# Mutational analysis of a nanobody against a four helix bundle protein

The target is a four helix bundle protein from Sphingobacteriaceae.

Target sequence: MSRLKADENPIVLKTFSFAVNAAKYCQVLQKSKDFPLANQLFKSSTSIGANVREAQNAESKADFIHKFKIAIKEVDETEYWLALCKELHNHSELPALNEQLIEIQKIINKIISTSKKA

Starting nanobody, numbered sequentially along the chain: QVQLQESGGGLVQAGGSLRLSCAASGSTSGIDLMGWYRQAPGKEREFVAGILFEGYTGYADSVKGRFTISRDNDTVYLQMNSLKPEDTAVYYCAAGSAERSVSFDSFDYWGQGTQVTVSS

Predicted starting complex, target first:
């Protein structure tokens, strides 16, 4: 037993769950024929978890903080795409996605601030 | 410098409930991540549930919906409902920091374990 596996960390688990739910919503956007918005949302929403997962293998504290900073920028971009989805489509899936994203944003911000103090 | 003490294990019938507790003492100010692991005889230790800071939780698929982790200061709890014989194991408490626990090191601190036995 040498290290915490990626699937044993709450933020890794939550960002993966969000990526799955966002990807499912992207299928709804495709049915609405909004392929450009579906593509943008898919890329930004799945990149959050990808960067969080990469941080699990960070080689330094600076690298760890950097990966989470990339993840938080992807959170901000995803928030923008979800806001567009609300204005253009107002699908019923959007409130739950926004709630998940807000929770992820709070966790990542706290991880970054905690890591800078250590 | 951190000591973890589990309690609340025991024997219970299938479908029953137990609540495990783990109290951390010593130099606890750097403890951000706490969790529960379990090990059945002849099997590898596996993740059960984790809590980051005071409220951000994660669960193994096998216990999701049945187990609830919570934290009050330096004490973490595992409420185990709808217990099954396959939940029989020694349950270990673990603790670490957000930086070390979410990046590239093992947990810094482990308890000695508490036995949970679920009879059919």
């Amino acid at each position: 037993m040498s290290r915490l596996k990626a699937d044993e960390n709450p933020i890794v688990l939550k960002t993966f769950s969000f990526a799955v739910n966002a990807a499912k919503y992207c299928q709804v956007l495709q049915k609405s024929k909004d392929f450009p918005l579906a593509n943008q949302l898919f890329k930004s929403s799945t990149s959050i978890g990808a960067n969080v997962r990469e941080a699990q293998n960070a080689e330094s504290k600076a690298d760890f903080i950097h990966k989470f900073k990339i993840a938080i920028k992807e959170v901000d971009e995803t928030e923008y795409w979800l806001a567009l989805c609300k204005e253009l489509h107002n699908h019923s899936e959007l409130p739950a996605l926004n709630e998940q994203l807000i929770e992820i944003q709070k966790i990542i911000n706290k991880i970054i601030s905690t890591s800078k103090k250590a | 410098q951190v000591q973890l003490q589990e309690s609340g294990g025991g024997l219970v019938q299938a479908g029953g409930s137990l609540r495990l507790s783990c109290a951390a003492s010593g130099s606890t100010s750097g403890i951000d991540l706490m969790g529960w692991y379990r090990q059945a005889p002849g099997k590898e230790r596996e993740f059960v549930a984790g809590i980051l800071f005071e409220g951000y939780t994660g669960y193994a698929d096998s216990v999701k919906g049945r187990f609830t982790i919570s934290r009050d200061n330096d004490t973490v709890y595992l409420q185990m409902n709808s217990l099954k014989p396959e939940d029989t194991a020694v349950y270990y408490c673990a603790a670490g920091s957000a930086e070390r626990s979410v990046s590239f090191d093992s947990f810094d601190y482990w308890g000695q374990g508490t036995q949970v036995t679920v009879s059919s």

All structures and changes in binding are predictions, not measurements.

## Trial 1

The first variant carries E to L at position 99 and V to L at position 102, and is predicted to bind more weakly than the starting design, which remains the incumbent. In CDR3, E99 originally rests against target K61, while V102 grazes target N9 and Q56. The variant cannot be placed reliably, so its contacts are unknown.

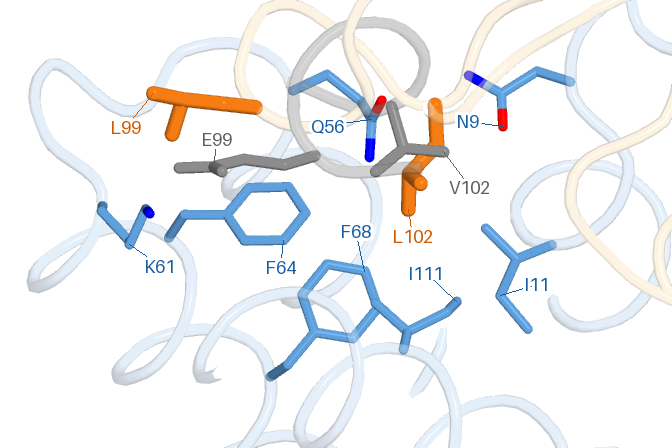
E to L at position 99 and V to L at position 102 (old side chains gray, new orange) near target Q56, K61 and F64 (blue). Here and below, any dashes link polar atoms that lie close in one sampled model; the text counts only contacts that most of the models share.

## Trial 2

Introducing F to Y at position 53, Y to S at position 56 and S to Y at position 101 severely impairs predicted binding. In the incumbent's CDR2, F53 covers target K110, I111 and T114, and Y56 covers target E103 and I107; S101 in CDR3 makes little contact. No dependable pose emerges, though losing the ring at 56 plausibly costs packing.

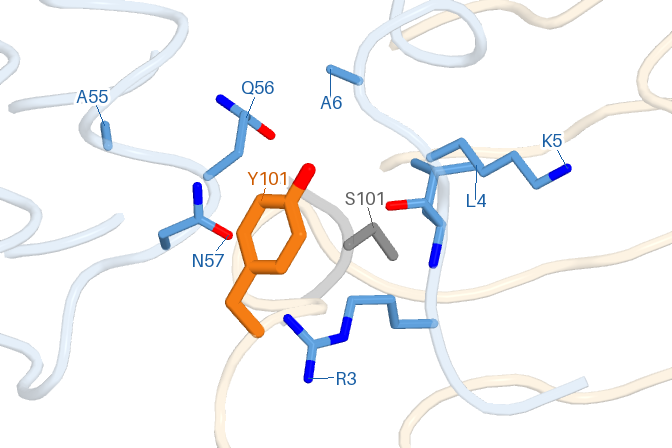
S to Y at position 101, overlaid on the earlier pose, near target R3, L4 and Q56.

## Trial 3

The predicted effect of G to S at position 58, E to L at position 99 and S to L at position 103 is positive, and this variant becomes the incumbent. The pose shifts. Where glycine made little contact, S58 in CDR2 hydrogen bonds to the backbone of target E8. L99 reaches target F64 and S115 as well as K61, and L103 meets target E59 and S60, where serine had no lasting partner. Added nonpolar contact and the hydrogen bond may both contribute.

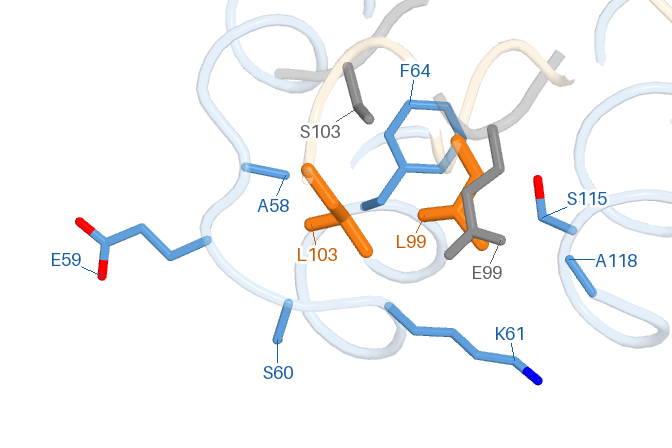
E to L at position 99 and S to L at position 103, with target E59, S60, K61 and F64.

## Trial 4

Within CDR2, G to V at position 50 with F to W at position 53 disfavors predicted binding. The binder docks differently: V50 only brushes the target, and W53 loses phenylalanine's hold on target K110 and I111. The larger side chains may not fit the previous arrangement.

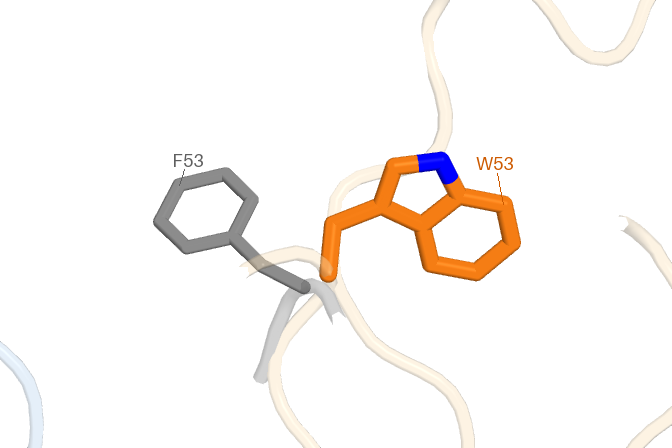
F to W at position 53, with the old binder overlaid on the new pose.

## Trial 5

The computed verdict on D to E at position 105 with F to V at position 107 is detrimental. In CDR3, E105 keeps the salt bridge to target R3 but not the backbone hydrogen bond to target S2. V107 appears too short to replace phenylalanine against target L4. Binder D32 also loses its hydrogen bond to target T114.

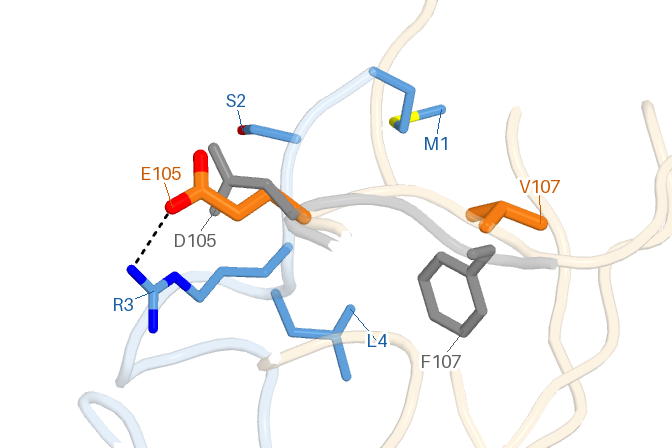
D to E at position 105 and F to V at position 107, with target S2, R3 and L4.

## Trial 6

With V to L at position 102 and F to K at position 104, the binder is predicted to bind far more weakly than the incumbent. Beforehand, V102 sits against target Q56, A58 and F64, while F104 has no stable partner. The new pose is uncertain, as in trial 1, suggesting that leucine fits position 102 poorly.

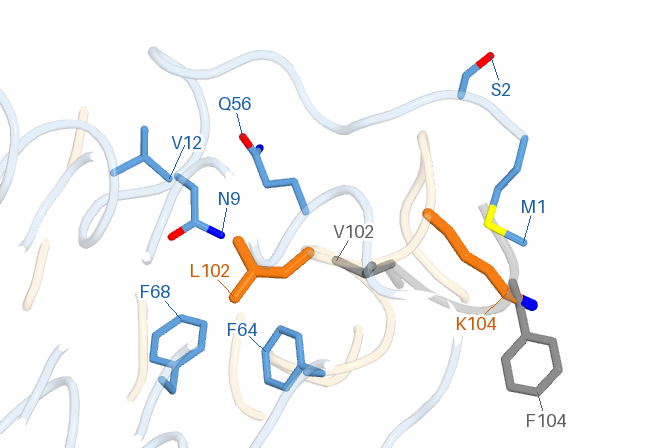
V to L at position 102 and F to K at position 104, near target S2, Q56 and F64.

## Trial 7

Introducing A to L at position 98 and F to K at position 104 improves predicted binding, and both mutations are kept. In CDR3, alanine scarcely reaches target F64, whereas L98 lies against target F64 and I111. Neither residue at 104 makes lasting contact. Better coverage of this hydrophobic patch is a likely explanation, although L98 is not tested alone.

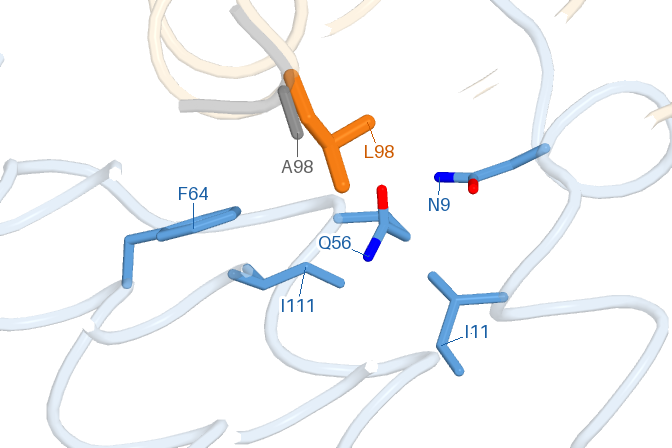
A to L at position 98, with target F64 and I111.

## Trial 8

The predicted effect of L to F at position 33, L to K at position 98 and D to H at position 105 is strongly negative. In the incumbent, L33 in CDR1 contacts target L4, and D105 only skims the target's N terminus. The variant has no reliable pose, but a charge at 98 would probably be costly beside target F64 and I111.

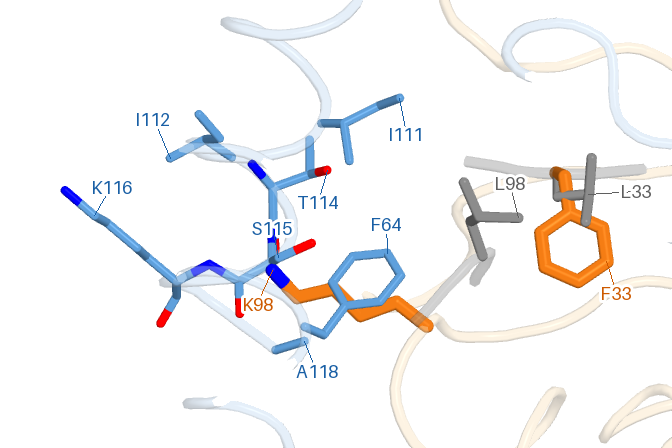
L to K at position 98 and L to F at position 33, overlaid on the earlier pose, near target F64 and I111.

## Trial 9

Together, F to Y at position 53 and D to N at position 105 have a roughly neutral influence on predicted binding, and the incumbent stands. Y53 retains target K110 but trades target I111 and T114 for I107, while N105 gains a hydrogen bond to target R3. These changes may offset each other.

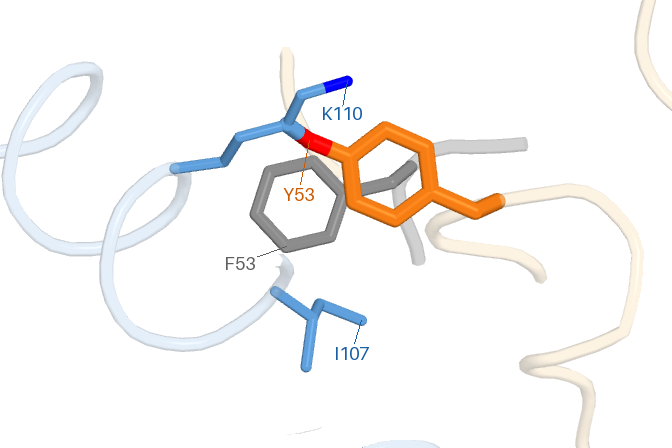
F to Y at position 53, with the old binder overlaid on the new pose, beside target I107 and K110.

## Trial 10

Pairing S to N at position 58 with L to V at position 99 is computed to be detrimental. N58 keeps serine's hydrogen bond and adds one to the backbone of target D7, and V99 retains leucine's partners. These contacts do not explain the decline, though framework residues F47 and W110 lose contact with target L4 and S2, respectively.

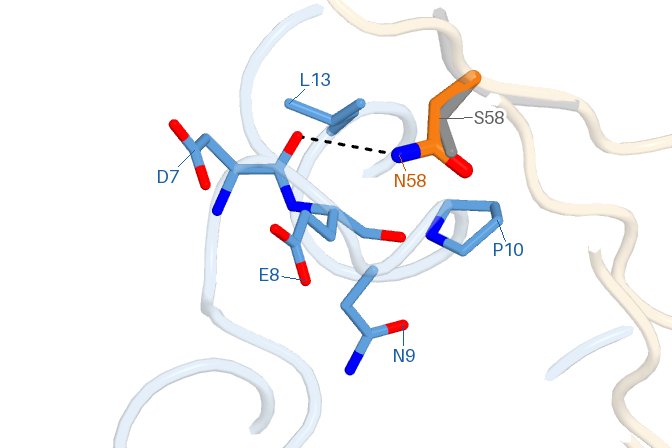
S to N at position 58, with target D7, E8, P10 and L13.

## Trial 11

A variant with D to K at position 32 and L to Y at position 99 is expected to bind far more weakly than the incumbent. K32 in CDR1 lacks aspartate's hydrogen bond to target T114, and Y99 keeps target K61 but loses F64 and S115. The pose shifts, perhaps to accommodate the larger residues, and binder L33 and F47 leave target L4.

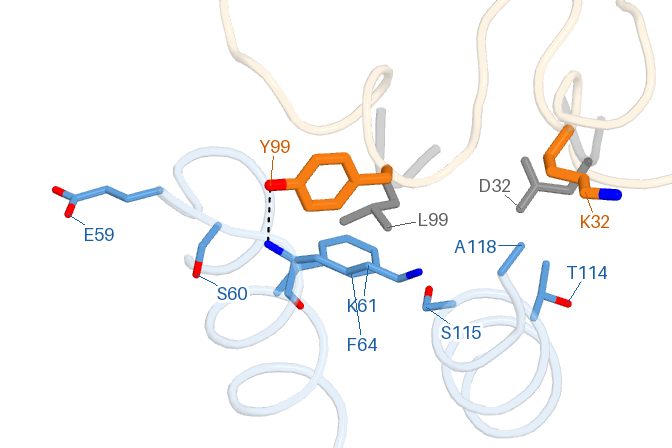
D to K at position 32 and L to Y at position 99, with target K61, F64 and T114.

## Trial 12

Introducing S to E at position 101 and V to Q at position 102 greatly impairs predicted binding. In the incumbent, S101 grazes target R3 and V102 contacts target Q56 and F64. Like both leucine variants at 102, this one cannot be placed confidently, consistent with a site that prefers compact valine.

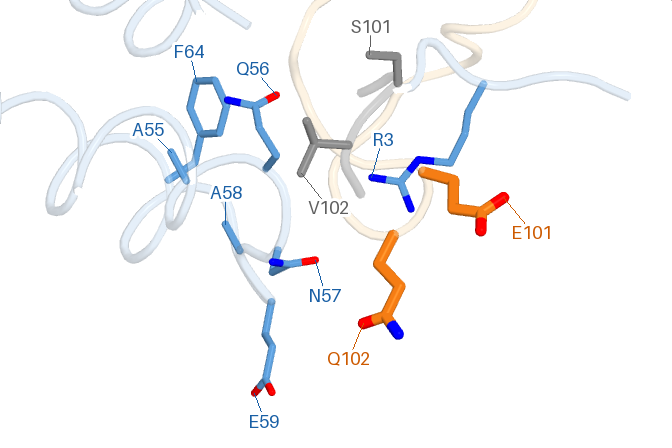
S to E at position 101 and V to Q at position 102, overlaid on the earlier pose, near target R3, Q56 and F64.

## Trial 13

The modelled effect of Y to F at position 56 and L to T at position 98 is negative. F56 preserves tyrosine's partners and adds target I11, whereas T98 keeps target F64 but loses I111. The shorter, more polar threonine seems the likelier cause.

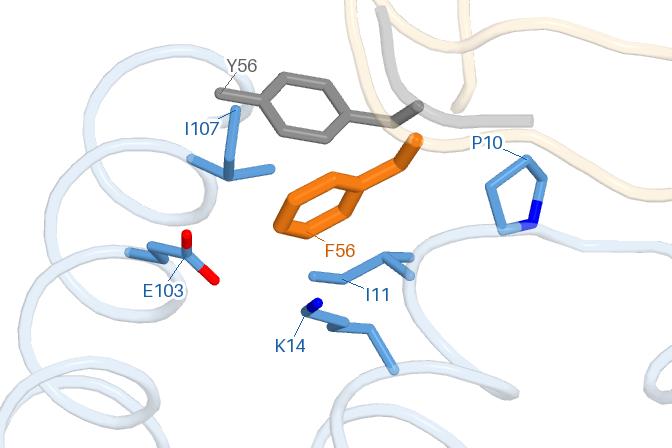
Y to F at position 56, with target I11, K14, E103 and I107.

## Trial 14

Within the binding loops, F to G at position 53 with L to P at position 98 strongly disfavors predicted binding. Both original side chains contact target I111. No trustworthy pose results; stripping away hydrophobic surface may be responsible, and proline may also distort CDR3.

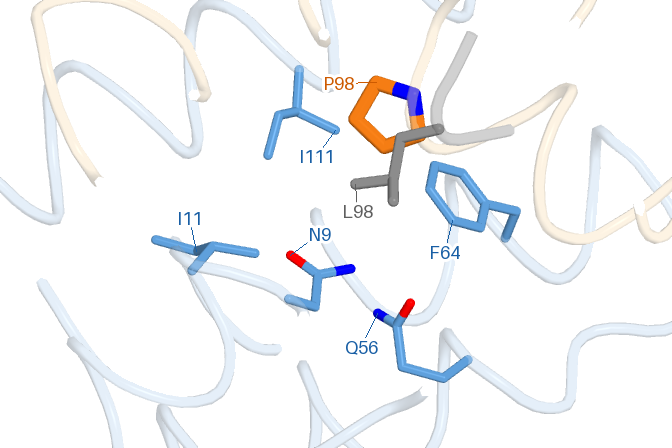
L to P at position 98, near target F64 and I111.

## Trial 15

The computed verdict on S to K at position 58 with F to S at position 107 is highly detrimental. K58 still touches target E8 but loses serine's hydrogen bond to its backbone. S107 gives up target L4, as valine did in trial 5, again suggesting that the ring at 107 matters.

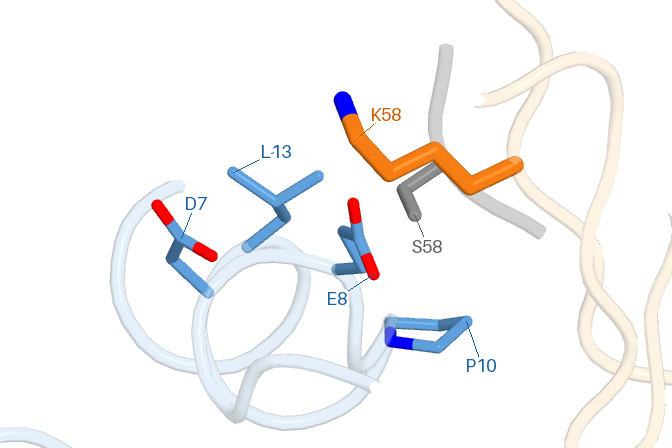
S to K at position 58, with target E8, P10 and L13.

## Trial 16

With L to I at position 99 and D to L at position 105, the binder is predicted to bind far more strongly than the incumbent, which it replaces. I99 retains target K61, F64 and S115. L105 rests against target R3, which aspartate only skimmed, and binder L103 gains target A58 and K61. CDR3 may be seated more snugly, but neither mutation is isolated.

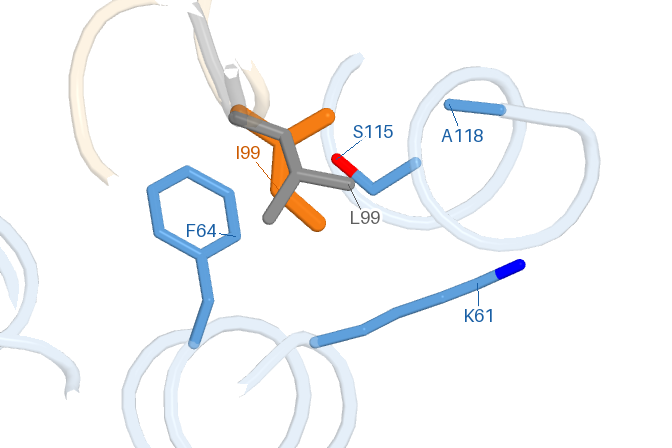
L to I at position 99, with target K61, F64 and S115.

## Final design and target preferences

The best design combines the mutations of trials 3, 7 and 16. It has a confidently modelled interface and is predicted to bind far better than the starting nanobody.

Final sequence: QVQLQESGGGLVQAGGSLRLSCAASGSTSGIDLMGWYRQAPGKEREFVAGILFEGYTSYADSVKGRFTISRDNDTVYLQMNSLKPEDTAVYYCAAGSLIRSVLKLSFDYWGQGTQVTVSS

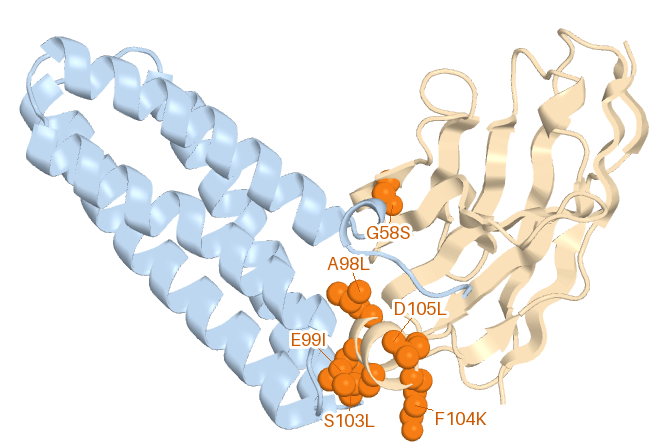
The final complex, with the target pale blue, the binder pale orange and side chains that differ from the start as orange spheres.

Because every trial combines mutations, preferences at single positions are inferences. The predictions favor an aliphatic CDR3: L98, I99 and V102 around target F64, L103 along the target loop from A58 to K61, and L105 against target R3. They also favor aromatic rings elsewhere, with F107 on target L4, F53 on target K110 and I111, and Y56 on target K14, E103 and I107. Polar anchors complete the interface: D32 bonds to target T114, S58 to the backbone of target E8, and E54 forms a salt bridge with target K110.

The predictions argue against lengthening V102, shrinking F107, placing polar residues or proline at 98, tyrosine at 99, tryptophan or glycine at 53, or lysine at 32 or 58. Overall, they favor nonpolar side chains sized to each site, with the short hydrogen bonding residues left in place.